Q: What is the target, and where is its site?

A: It is the PRD domain of DagR, a transcriptional regulatory protein from Salmonella typhimurium. The site spans several helices and a loop, mixing hydrophobic and charged side chains.

Q: The target sequence is: RYGDQIEERVTLLIGCVEQVLGFSLPENLVNPLRKHFLALIGYVQRGLIPQLYSSSLILDRCKDEYDNATLLCRKINELLHIQCPATEVVWLCLFLKECRHYRQRI

The starting design, an 88-residue minibinder, is: MEEALREIRRLIERILRDSGYTYAFFGDVVNIVPSLLKSGEPRRDIIRLIRRSIRDVKEVPADGSEEVRETLETLLFDLRLAEGIFEP

How are its variants judged?

A: Each step is compared with the parent, the best design so far. All structures and binding outcomes here come from computation, not experiment.

Q: Step 1 makes N31D and L81W in the binder. Asn31, on helix 2, hydrogen-bonds to the target backbone at Gln51 and Tyr53; Leu81, on helix 4, rests against target Trp91, Leu94 and Phe95. What happens?

A: Predicted affinity is far lower, and the binder cannot be placed reliably. Tryptophan may overcrowd the hydrophobic patch, or aspartate may suit the loop poorly.

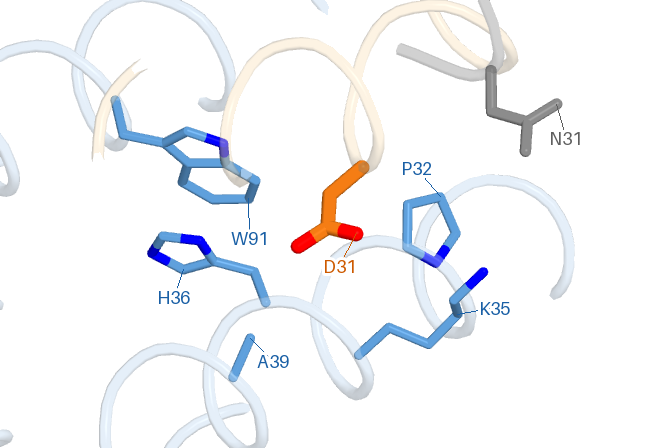
N31D, with the old binder overlaid on the new pose: old side chain gray, new orange, and target Pro32, Lys35, His36, Ala39 and Trp91 blue. Throughout, dashed lines are the polar contacts of just the one model drawn; the text counts only contacts that most of the models share.

Q: And L76M with E87I? Leu76 has no stable contact, while Glu87 grazes target Arg61.

A: Predicted affinity is about the same. Ile87's backbone hydrogen-bonds to that arginine, apparently to little effect, and Met76 finds no partner.

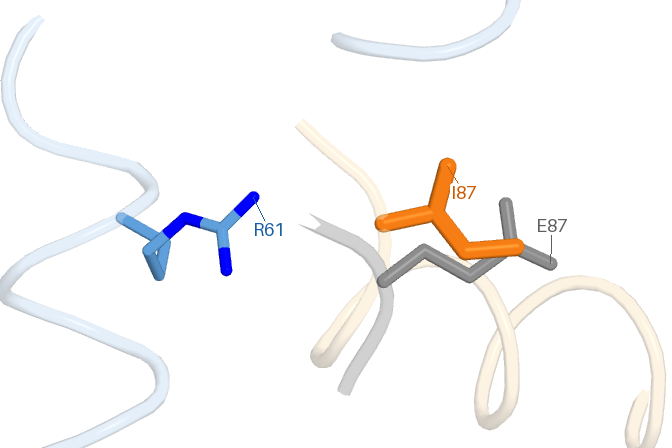
E87I beside target Arg61.

Q: Step 3 pairs R43M with I85M. Arg43 sits near the similarly charged target Arg61; Ile85 touches target Ile58 and Leu94, and its backbone bonds to Arg61.

A: Predicted affinity is probably lower. Met43 removes the repulsion and Met85 contacts more of the target, but binder Asn31 loses its bond to target Gln51, which may offset those gains.

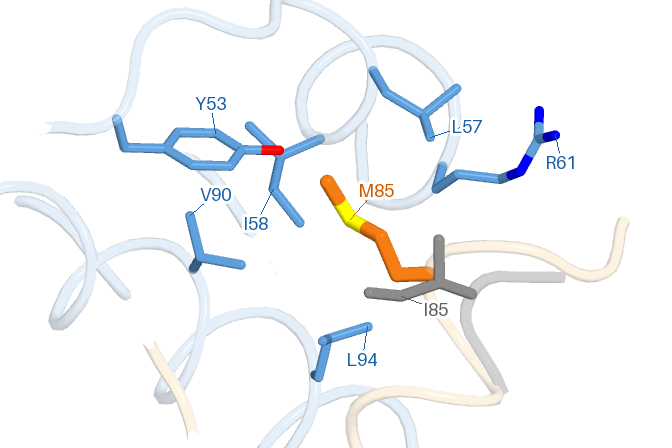
I85M among target Tyr53, Leu57, Ile58, Arg61, Val90 and Leu94.

Q: What about T74W and E87Q? Thr74 only brushes target Lys35, as Glu87 does target Arg61.

A: The pair is predicted to impair binding severely. Trp74 presses against target Lys35 and Ala39, and Gln87 grazes target His101. The binder shifts, perhaps pushed by the bulky ring.

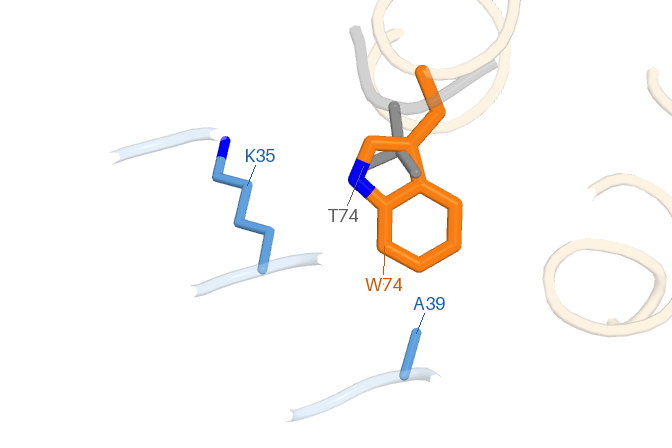
T74W with target Lys35 and Ala39.

Q: Step 5 combines A82I and E87I. Ala82 has no lasting contact, and Glu87 again skims target Arg61.

A: Predicted affinity is higher, making this the parent. Ile87's backbone hydrogen-bonds to target Lys97. Ile82 has no steady partner but might stabilize the binder's own packing; neither substitution can take sole credit.

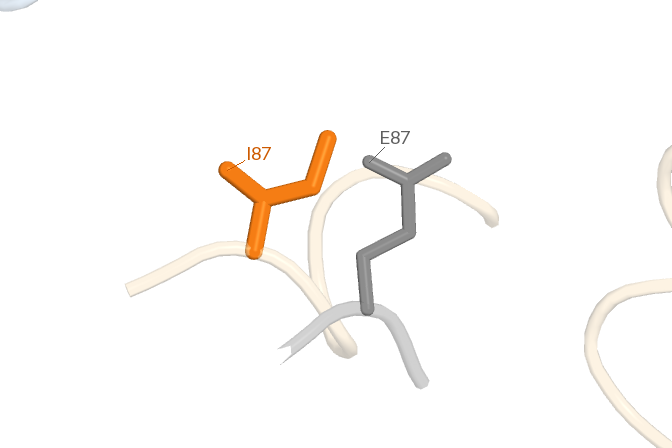
E87I, with no target residue near enough to draw.

Q: How do L37F and I85W fare? Leu37 touches target Leu57, and Ile85 still lies against target Ile58 and Leu94.

A: They are predicted to impair binding. Both keep their partners, and Trp85 adds packing against target Leu57, Arg61 and Cys62. The larger rings may fit less comfortably despite touching more.

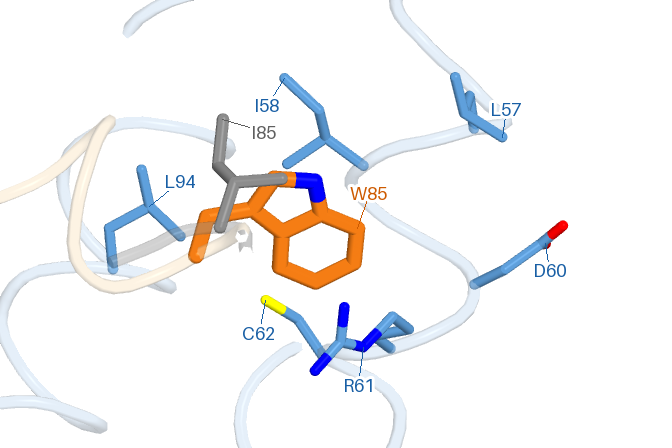
I85W among target Leu57, Ile58, Asp60, Arg61, Cys62 and Leu94.

Q: Step 7 is G20K with P61S. Gly20 lightly touches target Tyr43, Arg46 and Leu48; Pro61, in a binder loop, has no stable contact.

A: Predicted affinity is lower. Lys20 lies against target Arg46 and Leu48, so like charges may repel. Ser61 gains no partner and could loosen its loop.

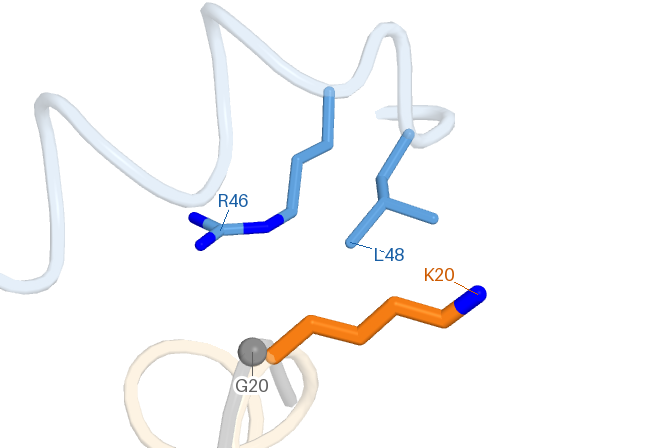
G20K beside target Arg46 and Leu48.

Q: And R43D with V68T? Arg43 is still near target Arg61, while Val68 makes no steady contact.

A: This pair is predicted to impair binding greatly. Neither new residue engages the target consistently, so the contacts offer little explanation. Threonine, being polar and a poor helix former, might destabilize helix 4.

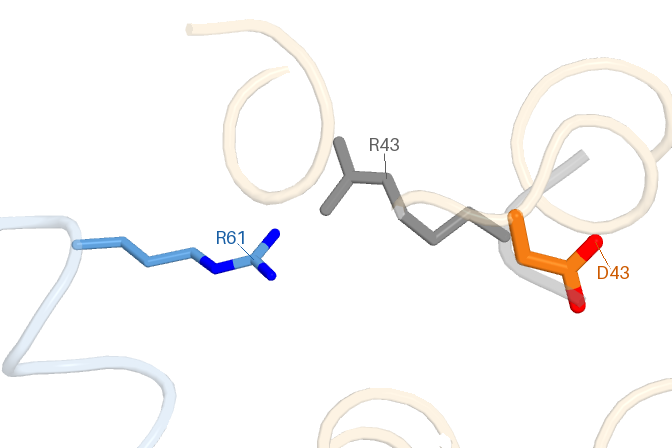
R43D with target Arg61.

Q: Step 9 makes A24N and G27E. Ala24 meets target Tyr43, and Gly27 just reaches target Thr87.

A: Predicted affinity hardly moves. Asn24 hydrogen-bonds to target Arg46, and Glu27 to target Tyr43, Gln51 and Thr87. The new bonds may only repay the cost of stripping water from polar groups.

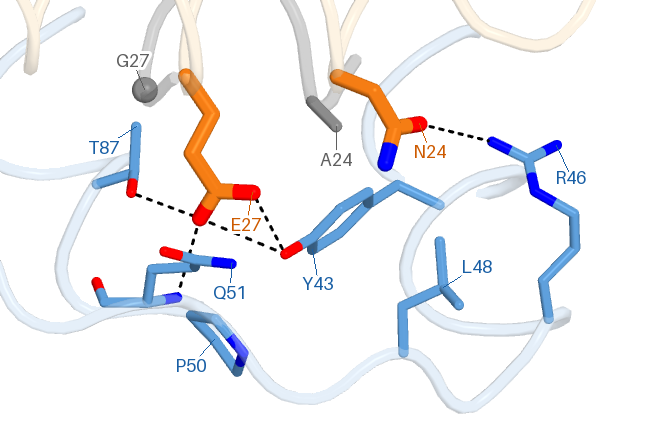
G27E and A24N with target Tyr43, Arg46, Gln51 and Thr87.

Q: What of F25L and F77L? Phe25 lacks a stable contact; Phe77 nestles against target Leu29, Pro32, Trp91 and Phe95.

A: Predicted affinity is much lower. Leu77 merely grazes target Pro32 and Trp91, and the binder moves. Leucine probably underfills this patch, though Leu25, still without a partner, could affect the fold.

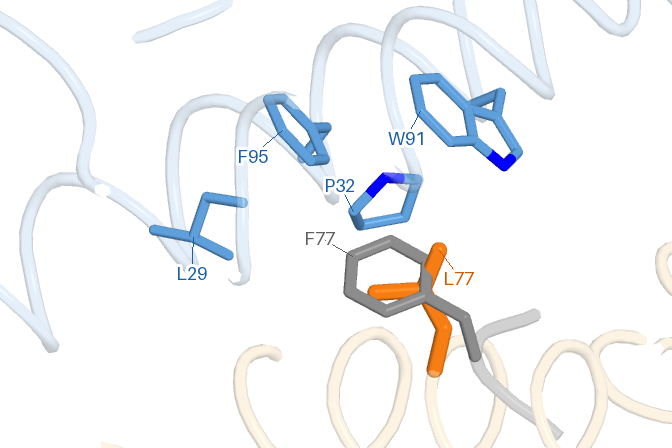
F77L among target Leu29, Pro32, Trp91 and Phe95.

Q: Step 11 is N31T alone. In this parent, Asn31 only skims target Leu52, Ser54 and Thr87.

A: Predicted binding is essentially unchanged. Thr31 brushes target Leu57, seemingly trading one marginal contact for another.

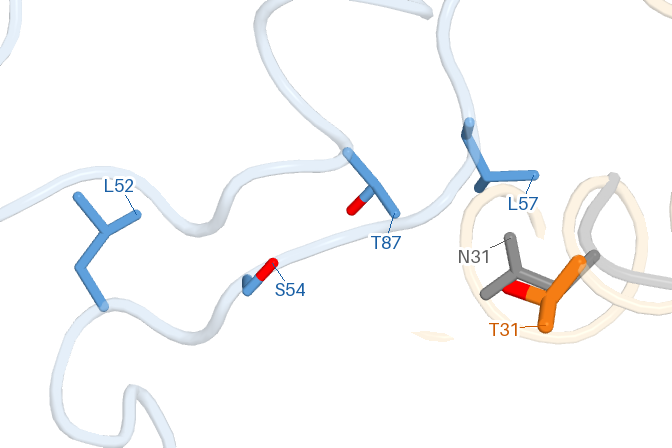
N31T with target Leu52, Ser54, Leu57 and Thr87.

Q: Next come Y23V and F77M. Tyr23 touches target His36, Ala39, Leu40, Tyr43 and Pro85 and hydrogen-bonds to target Glu88; Phe77 occupies its patch around target Trp91.

A: Together they are predicted to impair binding. Val23 keeps only target Ala39, Leu40 and Tyr43, and Met77 only target Pro32 and Phe95. The binder shifts, plausibly through lost packing at either position.

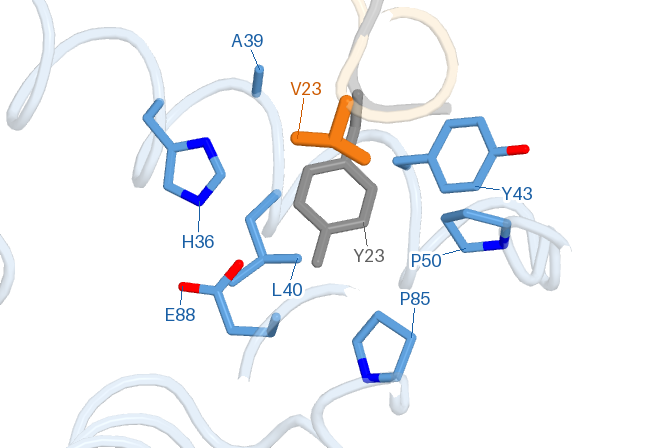
Y23V with target His36, Ala39, Leu40, Tyr43, Pro85 and Glu88.

Q: Step 13 makes Y21E, where Tyr21 leans on target Leu48.

A: Predicted affinity stays about level. Glu21 forms a salt bridge with target Arg46, which may balance the lost hydrophobic contact.

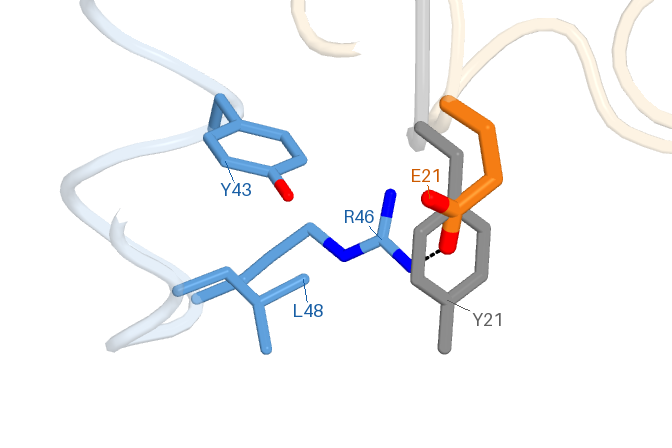
Y21E near target Tyr43, Arg46 and Leu48.

Q: What does Y23N do alone, given Tyr23's broad packing and its bond to target Glu88?

A: It is predicted to impair binding sharply. Asn23 contacts only target Tyr43, through packing and a hydrogen bond. Those apparently fail to make up for the ring.

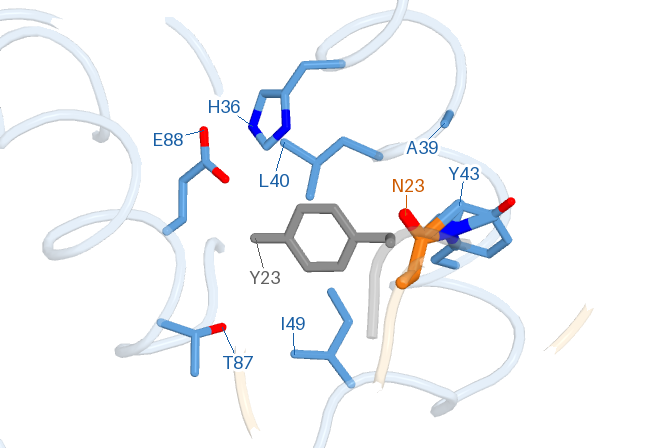
Y23N with target His36, Ala39, Leu40, Tyr43 and Glu88.

Q: And Y23Q, replacing that same tyrosine with the same contacts?

A: Predicted affinity is slightly higher, and this becomes the parent. Gln23 touches only target Tyr43, so the ring is evidently dispensable. Elsewhere, binder Pro34 gains target Leu57, and Ile85's backbone bonds to target Lys97. Glutamine may suit the helix better than asparagine does; local contacts do not explain the gap.

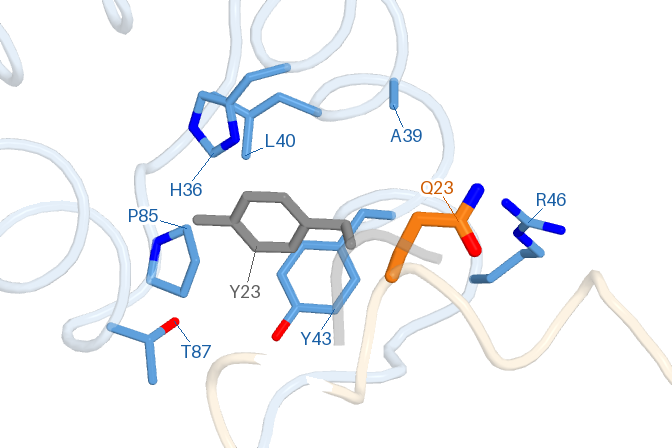
Y23Q with target His36, Ala39, Leu40, Tyr43 and Arg46.

Q: Step 16 pairs K38A with I85Y. Lys38 hydrogen-bonds to target Ser54 and touches target Leu57; Ile85 sits against target Ile58, Arg61 and Leu94.

A: Predicted affinity is far lower. Ala38 loses both contacts, while Tyr85 bonds to the target backbone at Leu57 and Ile58. The binder shifts, pulling its Phe26 off target Val90 and Leu94, possibly because tyrosine is too bulky.

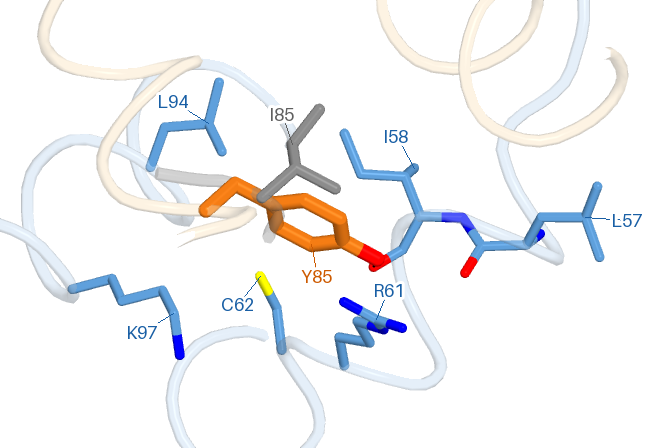
I85Y among target Leu57, Ile58, Arg61, Cys62, Leu94 and Lys97.

Q: What about P34A with R43D? Pro34 contacts target Leu57 and Ile58, and Arg43 now has no steady partner.

A: They are predicted to improve binding slightly, and both are kept. Ala34 meets target Ser54 and Ile58, and Asp43 forms a salt bridge with target Arg61. That bridge, absent in step 8, may help, as may removing a proline from helix 2.

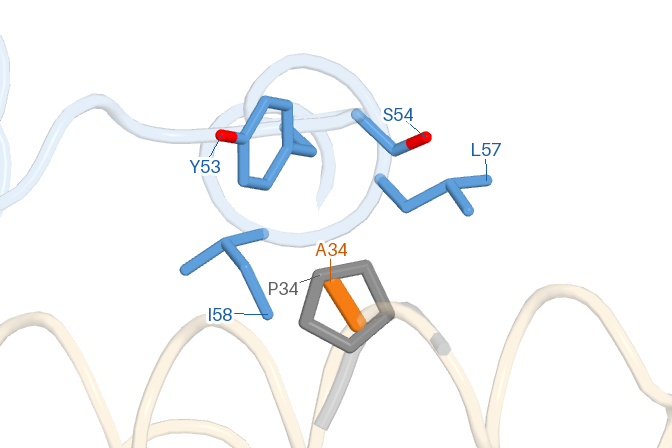
P34A with target Tyr53, Ser54, Leu57 and Ile58.

Q: Which design ranks best overall?

A: The one carrying Y23Q, P34A, R43D, A82I and E87I, whose predicted affinity is far higher than the starting design's. Its sequence is: MEEALREIRRLIERILRDSGYTQAFFGDVVNIVASLLKSGEPDRDIIRLIRRSIRDVKEVPADGSEEVRETLETLLFDLRLIEGIFIP

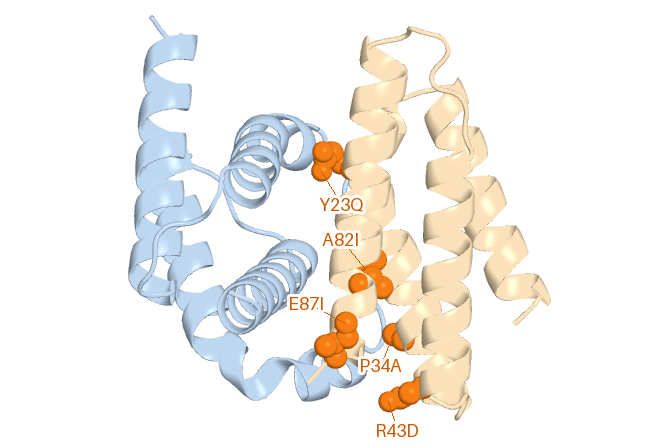
The final complex, target pale blue and binder pale orange, with substituted side chains as orange spheres.

Q: So what does this target want from a binder?

A: The predictions favor a hydrophobic center: binder Phe26, Phe77 and Leu81 around target Trp91, with Asp78 hydrogen-bonding to it, and a compact aliphatic Ile85 against target Ile58 and Leu94. Around that center, they favor a binder with glutamine or tyrosine at 23, a neutral polar residue at 31, alanine at 34 together with aspartate at 43, and isoleucines at 82 and 87, with the tail's backbone bonding to target Lys97 and His101.

They argue against asparagine at binder position 23. Less certainly, since the substitutions come in pairs, they disfavor large rings at 74, 81 and 85, nonaromatic residues at 77, and lysine at 20, beside target Arg46. Extra polar contacts from positions 21, 24 and 27 bring no clear predicted gain.